Engineer: The target is a BFN domain-containing protein from unclassified Armatimonadota, possibly just one domain of it.

Target sequence: MGELVEVQVEGVFAAENNGNISRFVLVTDGERRLPIMIGPYEASAISLALEGTHPDRPMTHDLLRNIVDKLGATLTRVVIDDLWNGTYYAKLYFRTDKEEMEIDSRPSDAIALSIRFGSTILVSDGILETGLEE

Starting nanobody, numbered sequentially: QVQLVESGGGLVQVGGSLRLSCVVSGSNGDQLMMGWYRQAPGKRREMVADILIFLEAFYAGSVKGRFTISRDNAKKTSYLQMNNVKPEDTGVYYCRLVEEGIYWGQGTQVTVSS

Computed backbone of the complex, before any changes:
Amino acid sequence: MGELVEVQVEGVFAAENNGNISRFVLVTDGERRLPIMIGPYEASAISLALEGTHPDRPMTHDLLRNIVDKLGATLTRVVIDDLWNGTYYAKLYFRTDKEEMEIDSRPSDAIALSIRFGSTILVSDGILETGLEE
Amino acid sequence: QVQLVESGGGLVQVGGSLRLSCVVSGSNGDQLMMGWYRQAPGKRREMVADILIFLEAFYAGSVKGRFTISRDNAKKTSYLQMNNVKPEDTGVYYCRLVEEGIYWGQGTQVTVSS
Repeated sequence: MGELVEVQVEGVFAAENNGNISRFVLVTDGERRLPIMIGPYEASAISLALEGTHPDRPMTHDLLRNIVDKLGATLTRVVIDDLWNGTYYAKLYFRTDKEEMEIDSRPSDAIALSIRFGSTILVSDGILETGLEE
Repeated sequence: QVQLVESGGGLVQVGGSLRLSCVVSGSNGDQLMMGWYRQAPGKRREMVADILIFLEAFYAGSVKGRFTISRDNAKKTSYLQMNNVKPEDTGVYYCRLVEEGIYWGQGTQVTVSS
């Protein structure tokens, strides 16, 4: 695992190509950008959180936040890195009074939760910057 | 299998111009972002320019105003137009593709001579 860089979500975007729609979330450290491909439900969850929109009924990620809150935990940070083959993965770090828990996640879910908790989003420097001397 | 092939590198005089091309083959997805990165001897690889599938482009400060990235989505090809080149621009230029993951080309050498 390389050096970690804090990023912010710049937005959610959709590209239509011959009737097919690809959706991605764009993260940035202020200089560099990384699009992360996401599904339509995750795109909606992230967009709603960014806008501050509160639907009448809680969506899945709102429910997850409520459950975590009721169990006395908080999401302190998420870390996004790539696998050996370049596919992205994420880890969620939850904290209670006495311990920290690491849970594997899709990057899309991690981002949707991080916005709701106000958690720091970290990305490995290697996938933002190409200074890989491997 | 996704493959990226760079072309157009070579020797160019200070103040001159060069155009790099990168063709993506073997991809069934959308090229969400295409980019050009470079590595000078003894230095880390650095971003030069990135361009989103919507054609919004981003540049390193050191090349802004001199280099232009563009792409042809139908041909799955990106281009880097290098104008007013400087000795600092010397290095191996790598094409980068972001799709479901990150892919790299083999690199093409650019040498700026005075």

Analyst: Every structure and effect on binding here is computed, a judgment from how a predicted interface scores rather than a measurement.

Engineer: What does D30S+F54W do, in CDR1 and CDR2?

Analyst: It scores below the start, which remains the running best. Binder D30 hydrogen-bonds to target N17 and S22, whereas the shorter serine only grazes them. Binder F54 lies against target F13, A14, A15 and F24, and the bulkier tryptophan keeps only the two phenylalanines. Either loss could matter.

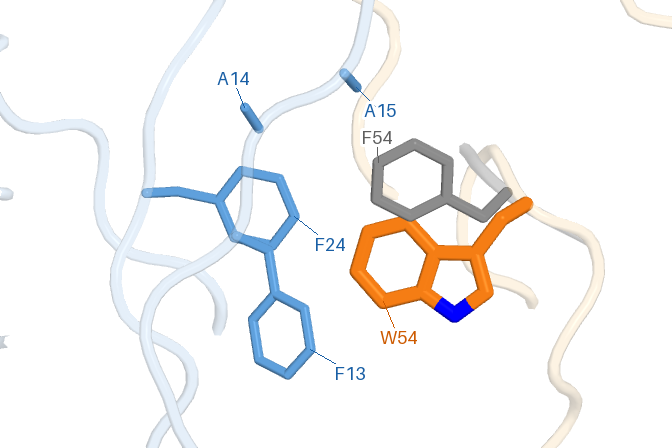
F54W beside target F13, A14, A15 and F24, with the old side chain gray, the new one orange and target residues blue. Dashes in these pictures mark polar contacts in a single prediction; the text counts only contacts that most of the models share.

Engineer: And I53F+E100R, in CDR2 and CDR3?

Analyst: The modelled interaction gets weaker, so neither is kept. Binder F53 extends isoleucine's contact with target A15 to E16 and N17, while position 100 remains marginal with its charge reversed. Binder R96 and I102 both lose target I127, which may offset that gain.

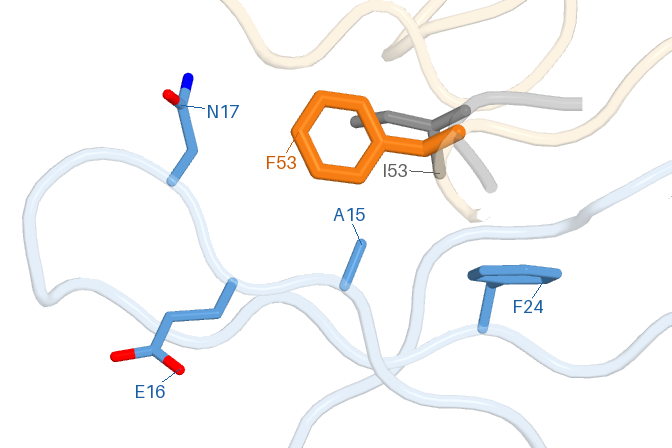
I53F with target A15, E16, N17 and F24.

Engineer: What about larger aromatics in CDR1 and CDR2, M33Y+F58W?

Analyst: They underperform badly in silico and are dropped. Binder M33 normally rests on target R33 and P35, and binder F58 on that same arginine. Enlarging both might crowd the spot, but no reliable pose emerges to show it.

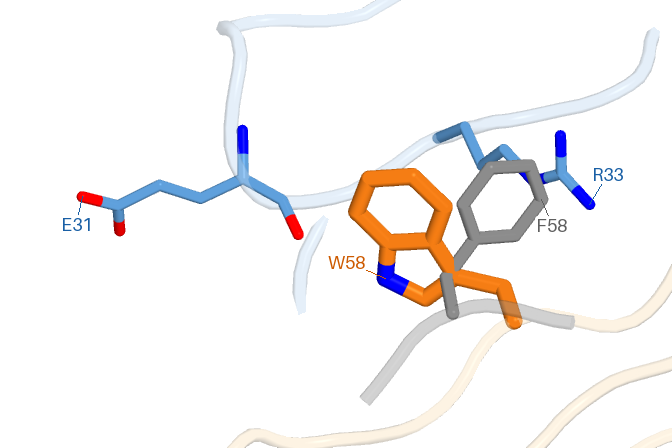
F58W with target E31 and R33.

Engineer: How does D30P+F54M fare?

Analyst: It outperforms the start in silico and becomes the running best. Binder P30 trades aspartate's hydrogen bonds for packing against target N17, S22 and M37, and may stiffen CDR1. Binder M54 keeps target F13 and F24 but gives up the two alanines. Framework Y37 also gains a hydrogen bond to the backbone of target L128. The credit can't be divided between the replacements.

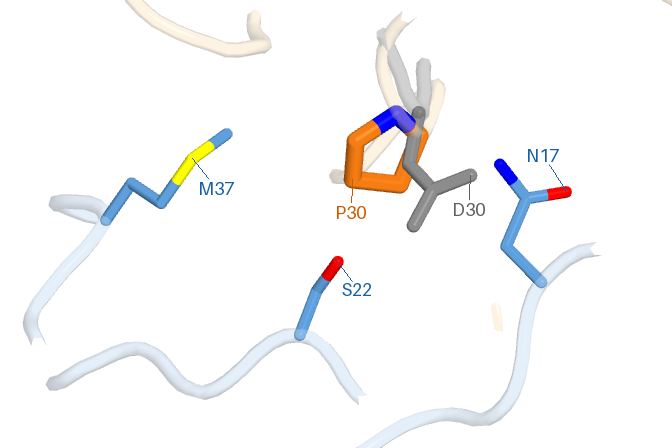
D30P with target N17, S22 and M37.

Engineer: From there, what happens with G29H+L32I+M54F?

Analyst: The modelled interaction gets stronger, and all three carry forward. In CDR1, G29 only brushes target N17, whereas H29 makes a backbone hydrogen bond with it and leans on target N20. Binder I32 retains leucine's contacts with target F24, P35 and M37 and adds S22, so branching nearer the backbone may suit this strand surface. The restored binder F54 packs against target F13 alone.

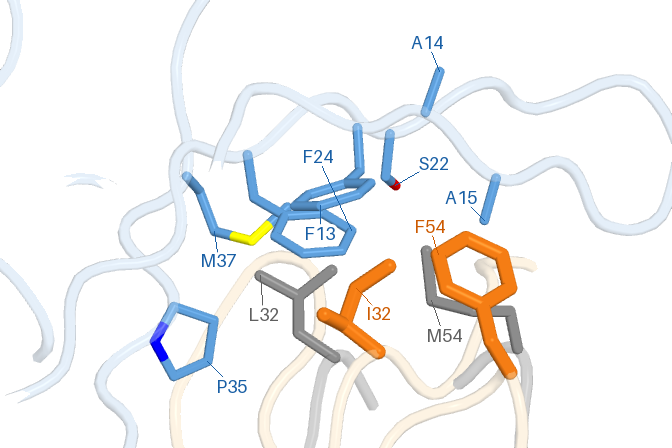
L32I and M54F with target F13, A14, A15, S22, F24, P35 and M37.

Engineer: What about that kind of branching in CDR2, with L52I+F54V?

Analyst: It scores far below the running best. Binder I52 adds target F24 and R33 to leucine's contact with L26, and binder V54 still reaches target F13. Those contacts don't explain the drop, though elsewhere binder I32 comes away from target P35.

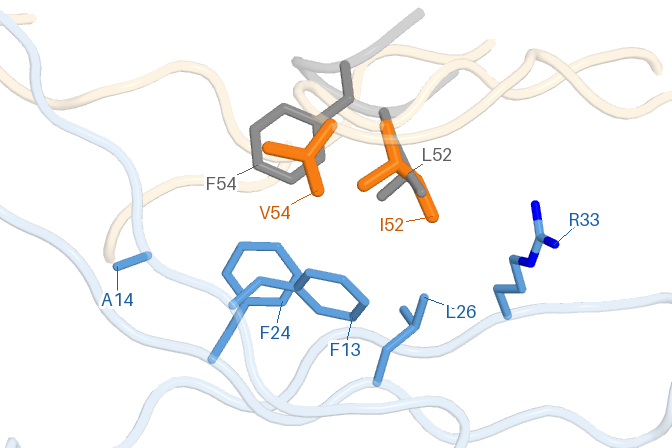
L52I and F54V with target F13, A14, F24, L26 and R33.

Engineer: And N28D+E99A, in CDR1 and CDR3?

Analyst: That pair is predicted to be helpful and gives a new running best. Binder N28 has a backbone hydrogen bond with target N20, and D28 has them with both N17 and N20, although binder H29 loses its own to N17. Binder position 99 hardly meets target M37 either way. Removing a charge beside that methionine might help, but the contacts offer no clear cause.

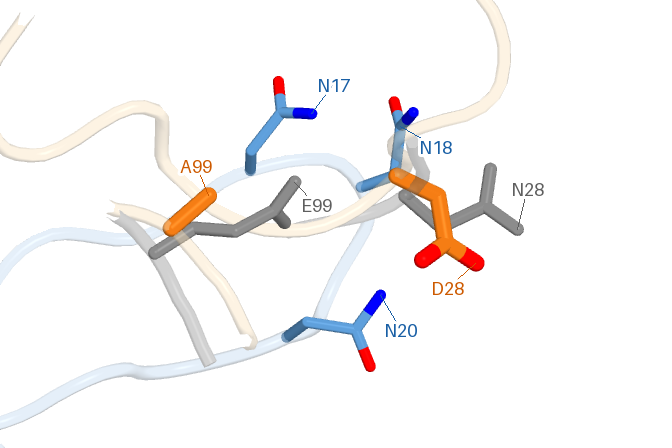
N28D and E99A, with target N17, N18 and N20.

Engineer: What comes of F54L+Y59F, both in CDR2?

Analyst: The modelled interaction gets much weaker. Binder L54 loses the ring's contact with target F13, and removing the hydroxyl at binder 59 ends a faint contact with target E31. Binder E56 also ends up near target E10, where the like charges may repel, and binder I32 loses target S22.

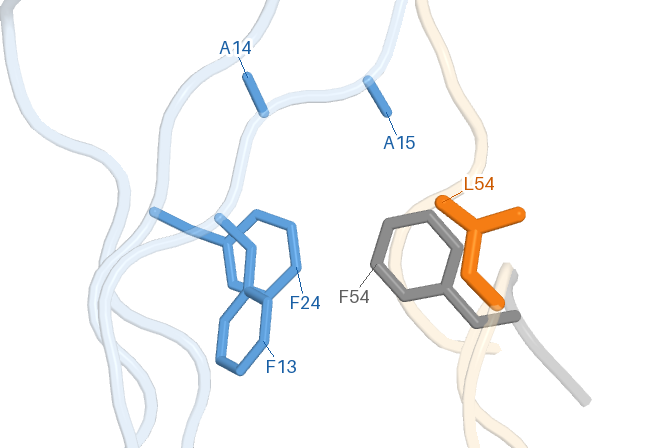
F54L with target F13, A14, A15 and F24.

Engineer: How about F58W+R96H?

Analyst: It is predicted to be harmless but no better, so the running best stands. Binder W58 spreads from target R33 across T28, G30, E31 and R32, and binder D50 gains a salt bridge to R33. In CDR3, H96 loses arginine's slight contacts with target Y88 and G131, while binder I32 and L52 lose target P35 and L26. Tryptophan can evidently fit here, which casts suspicion on M33Y, or the combination, in the earlier pairing.

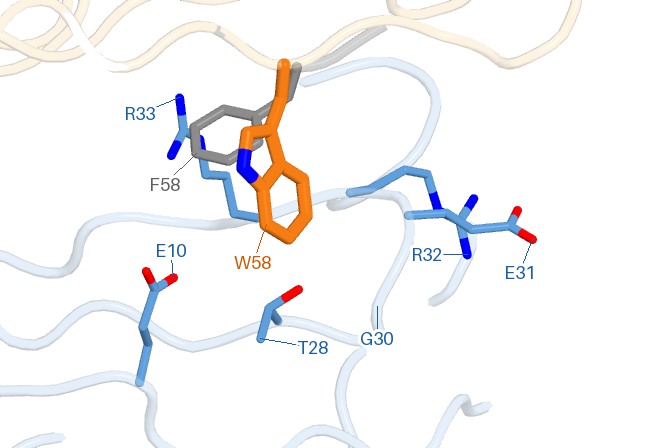
F58W with target E10, T28, G30, E31, R32 and R33.

Engineer: What if CDR2 takes F54R+F58G+Y59K?

Analyst: That design underperforms by a wide margin in silico. Binder R54 leaves target F13 to lie on A15 and hydrogen-bond to the E16 backbone. Binder G58 has no side chain to lay against target R33, and binder K59 finds no lasting partner. The new polar contacts, including binder D50's salt bridge to target R33, apparently can't make up for the lost aromatic packing.

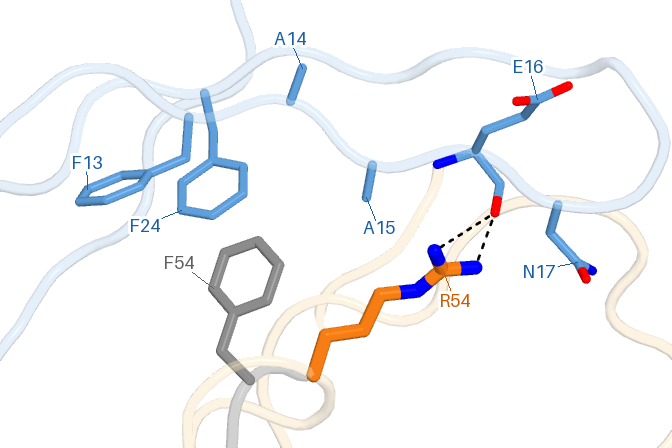
F54R with target F13, A14, A15, E16, N17 and F24.

Engineer: And the smaller side chains of F54V+R96G?

Analyst: They are predicted to be very harmful. Binder V54 still meets target F13, and G96 merely exchanges arginine's faint contacts for one with target L132. Binder I32 loses target P35, and framework R44 loses target E129 and T130. Both valine designs fall steeply, suggesting that touching F13 isn't enough, though each carries a second replacement.

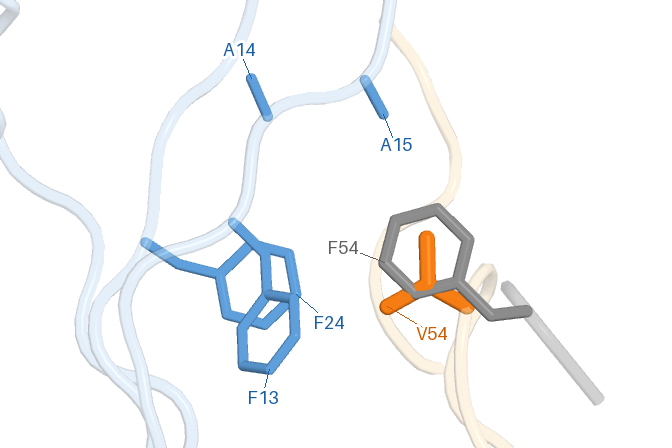
F54V with target F13, A14, A15 and F24.

Engineer: Where does H29G+I32L+A99D land?

Analyst: Well below the running best, a large predicted loss, and the pose shifts. Binder G29 makes a backbone hydrogen bond to target N17 but lacks histidine's packing on N20. Binder L32 gives up target S22, and binder D99 remains peripheral. Binder D28 also loses its bond to target N20, and binder P30 leaves target A15 and E16, so CDR1 seems to be unseated.

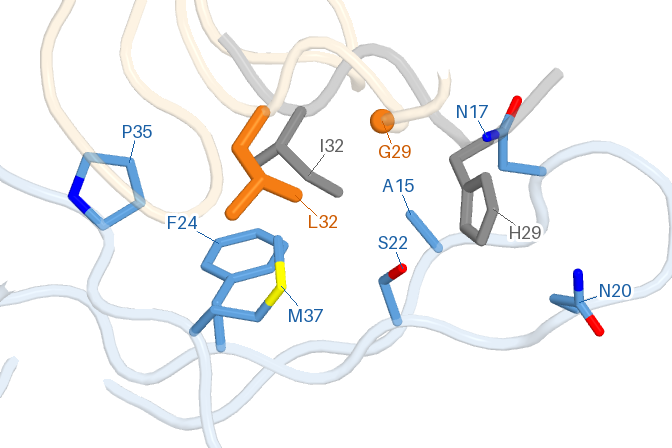
I32L and H29G with target A15, N17, N20, S22, F24, P35 and M37.

Engineer: What does P30H+Y59D do?

Analyst: It makes the modelled interaction far weaker. Binder P30 nestles against target A15, E16, N17, N20 and S22. Histidine hydrogen-bonds to S22 and reaches M37 but abandons the rest, and binder D28 loses both backbone bonds. Proline may be holding the loop in shape, though binder D59 also loses tyrosine's light touch on target E31.

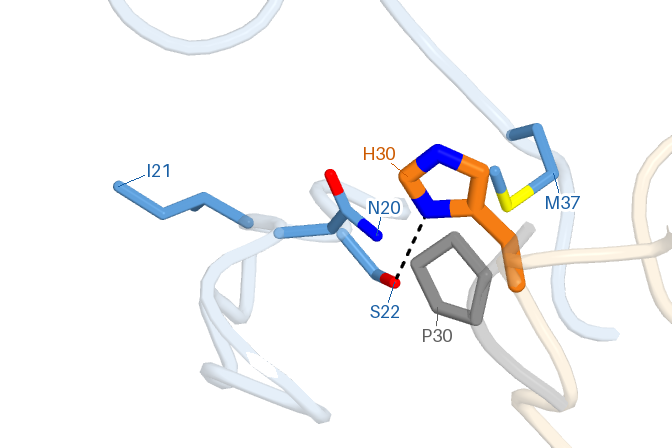
P30H, with the old binder laid onto the new pose, beside target N20, I21, S22 and M37.

Engineer: And P30V+L52Y?

Analyst: It underperforms heavily in silico. Valine lacks proline's backbone constraint, and tyrosine is larger and more polar than the binder leucine resting on target L26. Either might disturb the fit, but the pose is too uncertain to tell.

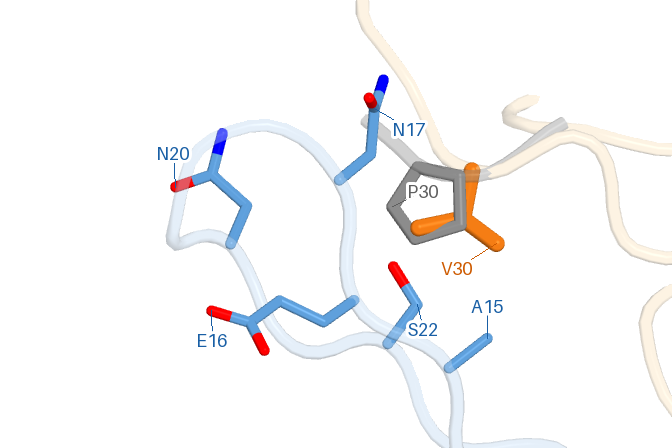
P30V with target A15, E16, N17, N20 and S22.

Engineer: How does D28E+I102L compare?

Analyst: It scores about level with the running best and isn't adopted. Binder E28 keeps the backbone hydrogen bonds with target N17 and N20. In CDR3, L102 keeps isoleucine's packing against target L83 and Y88 and adds G86. Both positions seem to tolerate a close chemical relative.

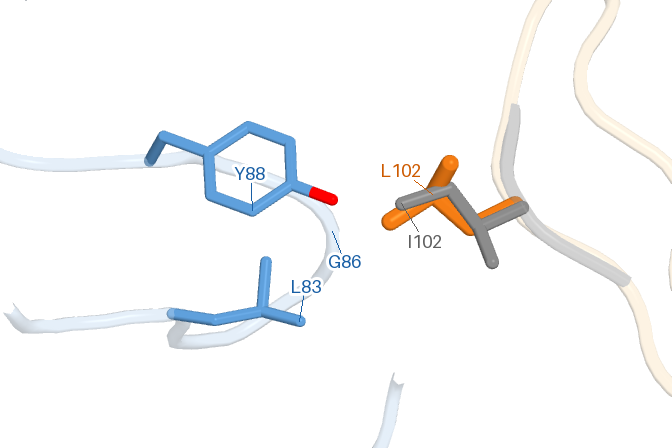
I102L with target L83, G86 and Y88.

Engineer: What about I32L+F58Y?

Analyst: The pair is predicted to be strongly harmful, and the pose moves. Binder Y58 sits on target R33 as phenylalanine does, but binder L32 again loses target S22, and binder D28 and H29 both lose their hold on target N20. Both returns to leucine show a shifted pose, which implicates it without isolating it.

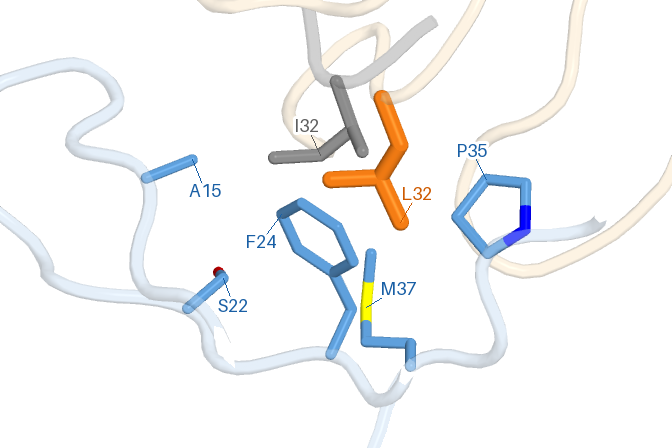
I32L with target A15, S22, F24, P35 and M37.

Engineer: Which design is best overall?

Analyst: The one carrying N28D+G29H+D30P+L32I+E99A, with F54 restored. It scores far above the start, and its predicted interface is confident.

Final sequence: QVQLVESGGGLVQVGGSLRLSCVVSGSDHPQIMMGWYRQAPGKRREMVADILIFLEAFYAGSVKGRFTISRDNAKKTSYLQMNNVKPEDTGVYYCRLVAEGIYWGQGTQVTVSS

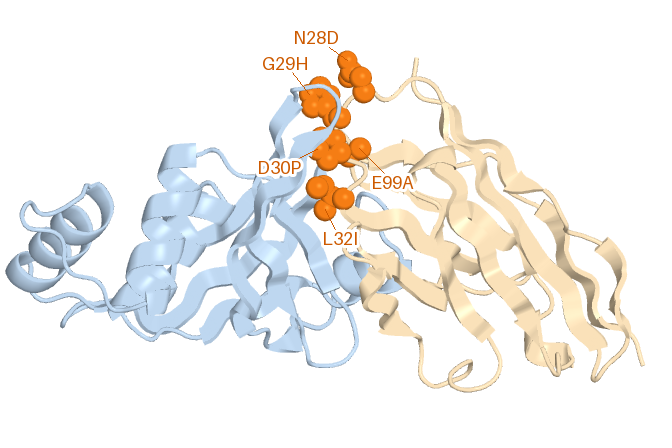
The whole final complex, with the target pale blue, the binder pale orange and side chains that differ from the start as orange spheres.

Engineer: So what does this target want from a binder?

Analyst: The predictions favor a CDR1 fitted closely to the target's strands. That means an acidic binder residue 28 with backbone bonds to target N17 and N20, histidine at 29 against N20, proline at 30, and isoleucine at 32 spanning target S22, F24, P35 and M37.

In CDR2 they favor phenylalanine at 54 against target F13, with methionine a possible alternative, leucine at 52 on target L26, and an aromatic at 58 on target R33. In CDR3, alanine serves at 99, and isoleucine or leucine at 102 suits target L83 and Y88. The framework contributes too, with R44 forming a salt bridge to target D125, and Y37, R45 and W104 covering target T130 to L132.

They disfavor designs that replace proline 30, return 32 to leucine, put tyrosine at 33, or put valine, leucine, arginine or tryptophan at 54. These replacements all come in combinations, so each preference is an inference. Extra contacts in one place often bring no predicted gain when CDR1 loses contacts of its own.